The target is an archaeal translation elongation factor-like protein.

Target sequence: MEKMNEEKNVGVVIQYFAKAQAAAVQITEGEVKVGDTLRFKGSTTDFEQEIDSMQVDRNPVQNAKAGEAVGIAVKERVRPNDKVFLVQ

Starting nanobody, numbered sequentially along the chain: QVQLQESGGGLVQAGGSLRLSCAASGSTFGIRLMGWYRQAPGKEREFVAGILSDGGTYYADSVKGRFTISRDNDTVYLQMNSLKPEDTAVYYCAALTVLDEDLGLFTVYWGQGTQVTVSS

All structures and binding effects here are computed predictions, not measurements.

## Candidate 1

In the binder's CDR2, L52 rests on the target's I14 and N81, while Y58 touches V12 and hydrogen bonds to N81. Is there any binding benefit from L52P with Y58F?

Prediction: Yes, a benefit. P52 has no steady contact, and F58 trades the hydrogen bonds for packing against target V12, Q26 and T28. That broader packing may outweigh the losses, though this pair cannot separate the two effects. Both mutations carry forward in the incumbent, the best design so far.

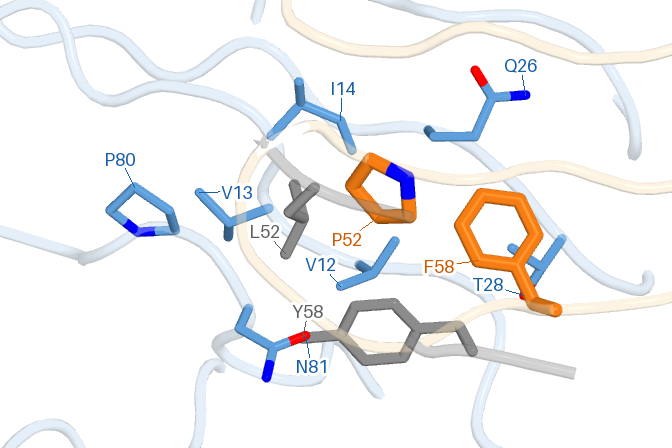
L52P and Y58F near target V12, I14 and N81, with old side chains gray, new ones orange and target residues blue. Throughout, dashed lines are the polar contacts of just the one model drawn; only those that persist from model to model count as bonds in the text.

## Candidate 2

The binder's L96, in CDR3, lies against target I14. Can I order L96F without worrying about losing binding?

Prediction: No, binding likely drops sharply. F96 also reaches target A24 and A69, but binder L33 leaves target Q26 and binder Y37 loses its hydrogen bond to the G67 backbone. The ring may unsettle its neighbors.

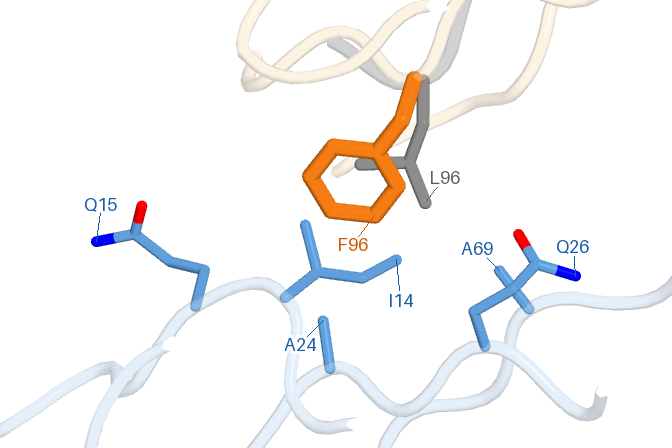
L96F near target I14, A24 and A69.

## Candidate 3

Binder G56, in CDR2, grazes target N81, and D102, in CDR3, forms a salt bridge with K19. How do G56K and D102L together affect affinity?

Prediction: Affinity decreases. K56 packs against N81, but L102 only brushes target K19 and A20. Losing the charge pair is a plausible cause, though neither mutation is tested alone.

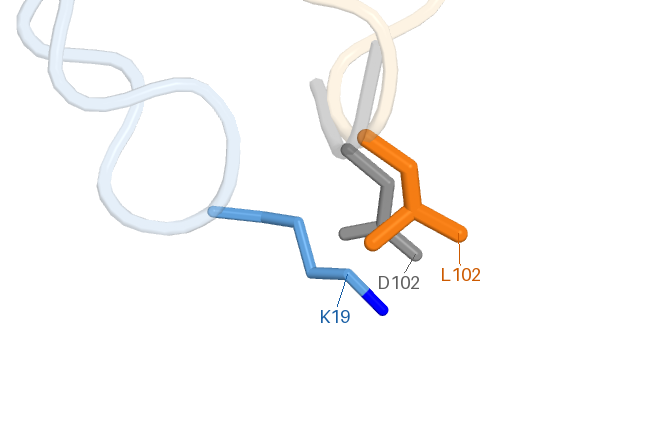
D102L beside target K19.

## Candidate 4

In the binder's CDR3, V98 touches target Q15 and F17, and F106 covers F17, A24, A69, V70 and G71. Say we engineer in V98I and F106A. Gain, loss or no real change?

Prediction: A large loss. I98 keeps the same partners, while A106 merely skims target D57. Uncovering that largely nonpolar patch probably does the damage.

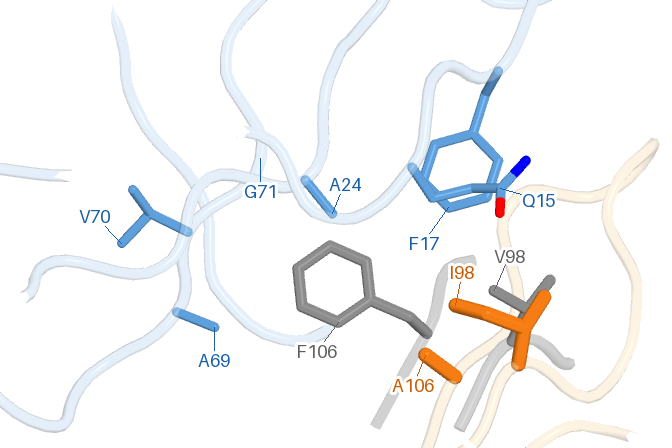
V98I and F106A near target Q15, F17, A24 and A69.

## Candidate 5

Binder G55, in CDR2, hardly touches target N81, and L96 sits on I14. Does G55E with L96F make the binder stickier?

Prediction: No, much less sticky. E55 adds no real contact, and F96 meets target I14, Q15 and A24. Binder L33 and Y37 suffer the same losses as in candidate 2, suggesting that L96F suffices to explain the drop.

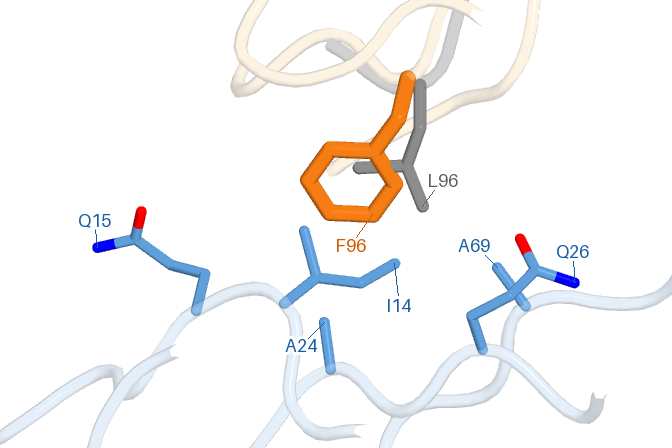
L96F near target I14, Q15 and A24.

## Candidate 6

The binder's G104, in CDR3, makes only glancing contact with target F17 and A20. Any binding benefit from G104L?

Prediction: None, it is a serious liability. L104 packs against target F17, A22, Q55 and G71, so the added contacts do not explain the result. This version of the loop may need glycine's flexibility.

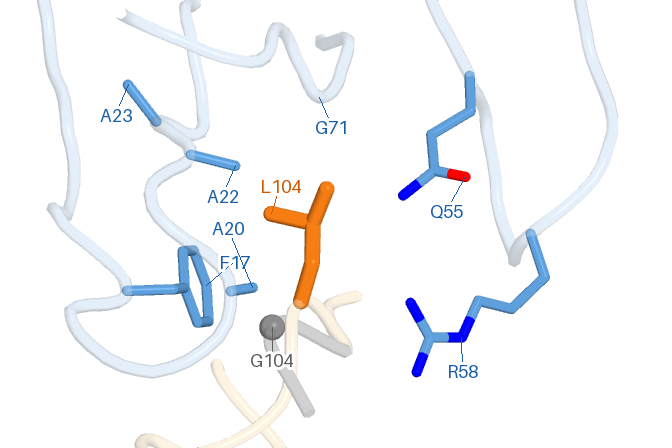
G104L near target F17, A22, Q55 and G71.

## Candidate 7

The incumbent's P52 has no lasting contact with the target. Can I order the reversion P52L without risking binding?

Prediction: Yes, binding should improve. L52 nestles against target I14, P80 and N81, probably covering surface that proline left bare, and binder E44 gains a salt bridge with target K65. The new incumbent differs from the start only by Y58F, so that mutation accounts for the predicted gain so far.

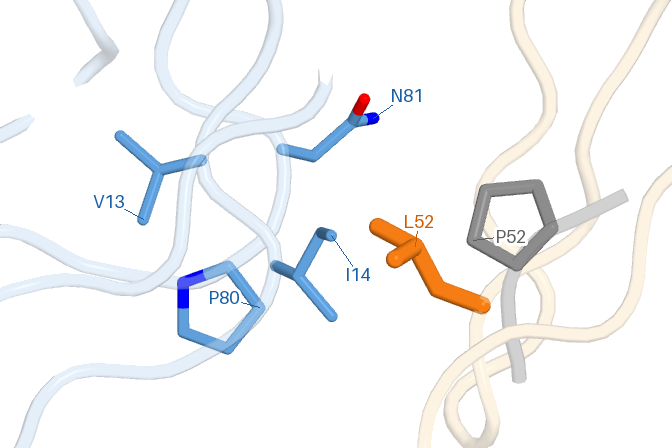
P52L near target I14, P80 and N81.

## Candidate 8

Binder L52 now contacts target I14, P80 and N81, and F58 contacts V12, Q26 and T28. What is the effect of L52I with F58S on affinity?

Prediction: No discernible effect. I52 retains only N81, and S58 just brushes target V12 and K83. The contacts do not explain why so much packing can go without cost. The incumbent stays.

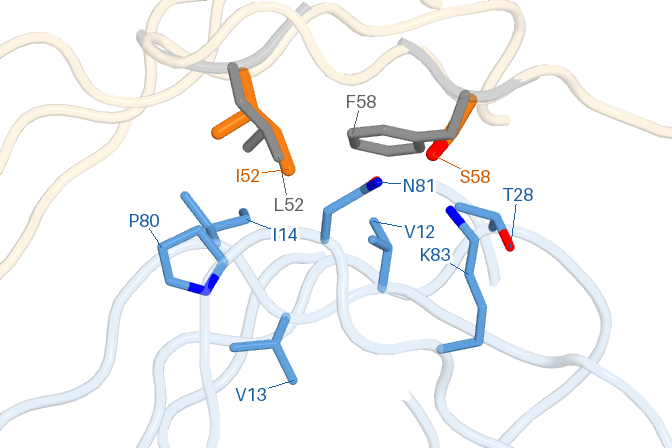
L52I and F58S near target V12, I14, N81 and K83.

## Candidate 9

Binder F58 lies across target V12, Q26 and T28, while T107, in CDR3, grazes D57. Say we introduce F58R and T107A. Gain, loss or no real change?

Prediction: A large loss. R58 keeps only V12, and A107 has no steady partner. Since serine was tolerated at 58, lost packing seems insufficient. A positive charge near target K83 may be unwelcome, or T107 may support its loop.

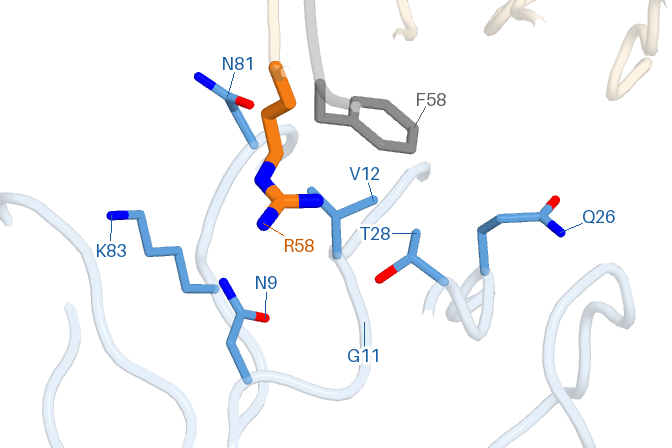
F58R near target V12, Q26, T28 and K83.

## Candidate 10

Binder L96 leans on target I14, and G104 skims F17 and A20. Do L96V and G104T make the binder stickier?

Prediction: No, far less sticky. V96 touches I14 and A69, and T104 touches F17, but binder Y37 and F47 lose packing against target Q26, and the K65 salt bridge disappears. Both new residues branch close to the backbone and could distort CDR3, so the blame cannot be assigned.

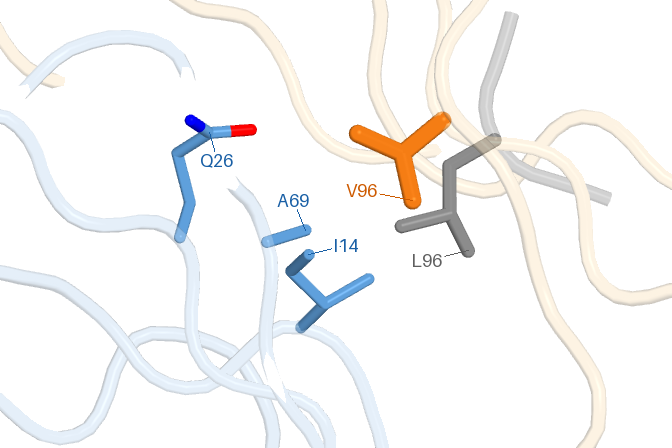
L96V near target I14, Q26 and A69.

## Candidate 11

The binder's L33, in CDR1, contacts target I14, while G104 scarcely reaches F17 and A20. Any binding benefit from L33W with G104F?

Prediction: None, the pair is a liability. W33 adds target Q26, and F104 spreads over F17, A20, A22, A23, Q55 and G71. Yet the binder's framework again loses its Q26 packing and K65 salt bridge, perhaps because the added bulk shifts how it sits.

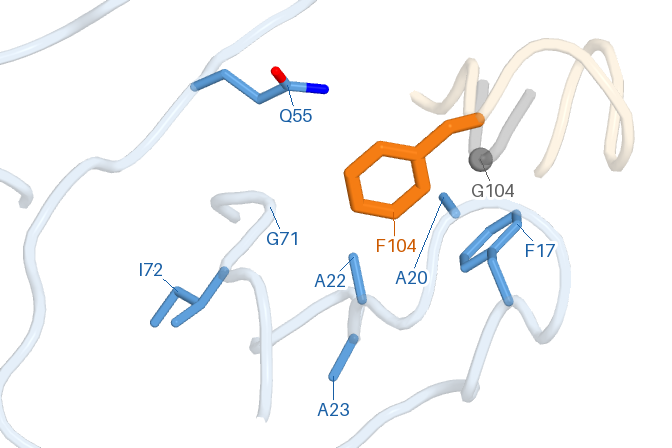
G104F near target F17, A20, A22 and Q55.

## Candidate 12

Binder F58 still covers target V12, Q26 and T28. Can I order F58T without worrying about losing binding?

Prediction: Yes, binding should hold steady. T58 only grazes V12 and T28, suggesting that the ring is dispensable. The predicted benefit of Y58F may owe more to removing tyrosine than to phenylalanine's packing. The incumbent keeps F58.

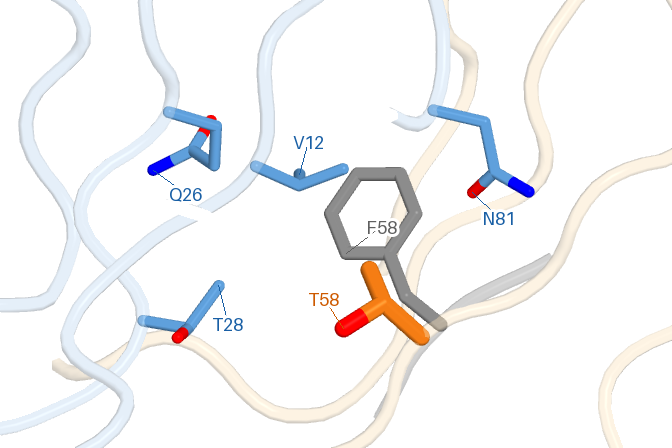
F58T near target V12, Q26 and T28.

## Candidate 13

Binder F106 rests on target F17, A24, A69, V70 and G71, and T107 brushes D57. Evaluate the effect of F106A with T107S on affinity.

Prediction: Affinity decreases steeply. Both new residues barely reach D57, and other contacts are unchanged. With candidate 4, this points strongly to the missing ring at 106, although F106A is never tested alone.

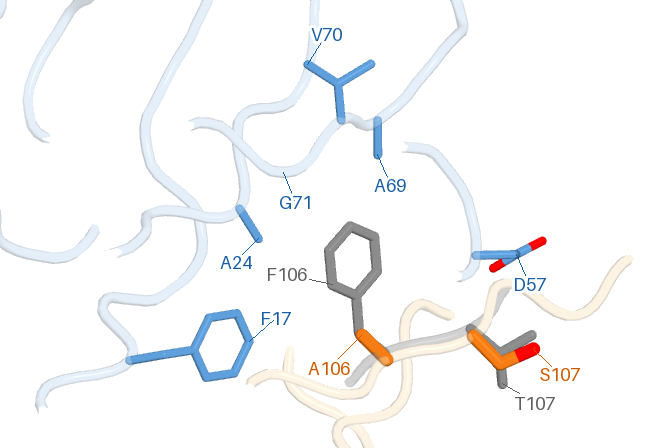
F106A and T107S near target F17, A24, D57 and A69.

## Candidate 14

Binder L96 touches target I14, and F106 occupies the nearby patch of F17, A24, A69, V70 and G71. Say we combine L96F and F106W. Gain, loss or no real change?

Prediction: Gain. F96 spans I14, A24 and A69, while W106 keeps all the old partners except G71. Binder L33 also regains target Q26. The two rings may fit jointly around A24 and A69. L96F fared badly before, but those designs had P52 as well as F106, so either difference could matter. Both mutations join the incumbent.

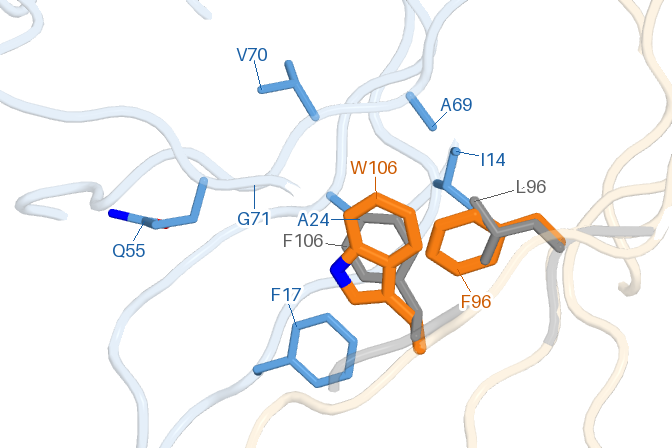
L96F and F106W near target I14, F17, A24 and A69.

## Candidate 15

Binder G104 remains in faint contact with target F17 and A20. Does G104Y make the binder stickier?

Prediction: No, about equally sticky. Y104 packs against target F17, A20, A22 and Q55, but binder W106 loses A24, so the changes may cancel. Glycine is apparently not essential in this setting, though the incumbent retains it.

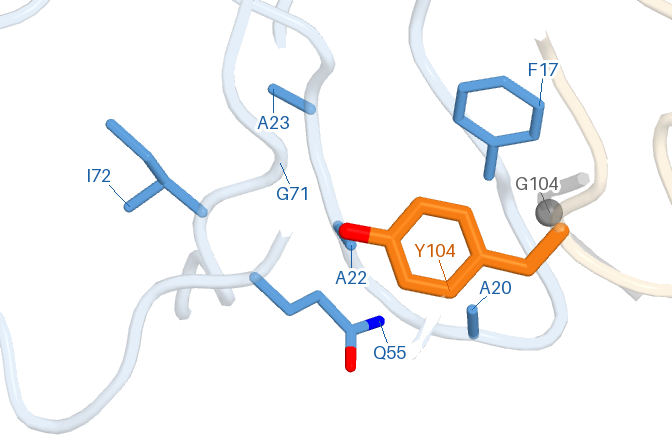
G104Y near target F17, A20, A22 and Q55.

## Candidate 16

Binder F96 contacts target I14, A24 and A69, and W106 contacts F17, A24, A69 and V70. Any binding benefit from F96Y with W106R?

Prediction: None, it is a major liability. Y96 keeps its partners, but R106 holds only F17. Arginine probably suits this nonpolar patch poorly, and tyrosine's hydroxyl could add to the cost.

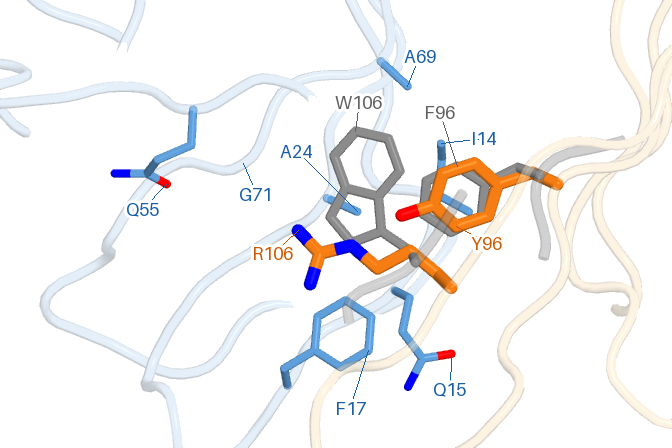
F96Y and W106R near target I14, F17, A24 and A69.

## What the target wants

The best design is candidate 14, which carries Y58F, L96F and F106W. It is predicted to bind far better than the start, with a confidently modelled interface.

Final sequence: QVQLQESGGGLVQAGGSLRLSCAASGSTFGIRLMGWYRQAPGKEREFVAGILSDGGTFYADSVKGRFTISRDNDTVYLQMNSLKPEDTAVYYCAAFTVLDEDLGLWTVYWGQGTQVTVSS

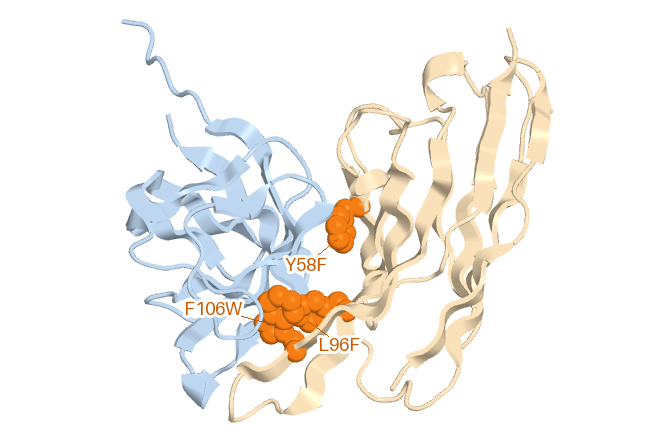
The final complex, with the target pale blue, the binder pale orange and side chains that differ from the start as orange spheres.

The predictions favor nonpolar cover for the target's strands. Above all, they favor a large aromatic at binder position 106, over target F17, A24, A69 and V70. The best design pairs tryptophan there with phenylalanine at 96, which reaches target I14. Leucine is preferred to proline at 52, while 58 accepts phenylalanine or a small polar residue.

Around this core, the modelled binder keeps hydrogen bonds from R32 to target Q15 and from Y37 to target Q26, and salt bridges from D102 to target K19 and from E44 to target K65. Of these binder residues only D102 was mutated, in a pair predicted to weaken binding.

The predictions discourage alanine or arginine at 106 and arginine at 58, though each came with a second mutation. They also caution against L96F outside the setting of L52 and W106. Glycine remains the safest choice at 104, where larger side chains add contacts but never a predicted gain.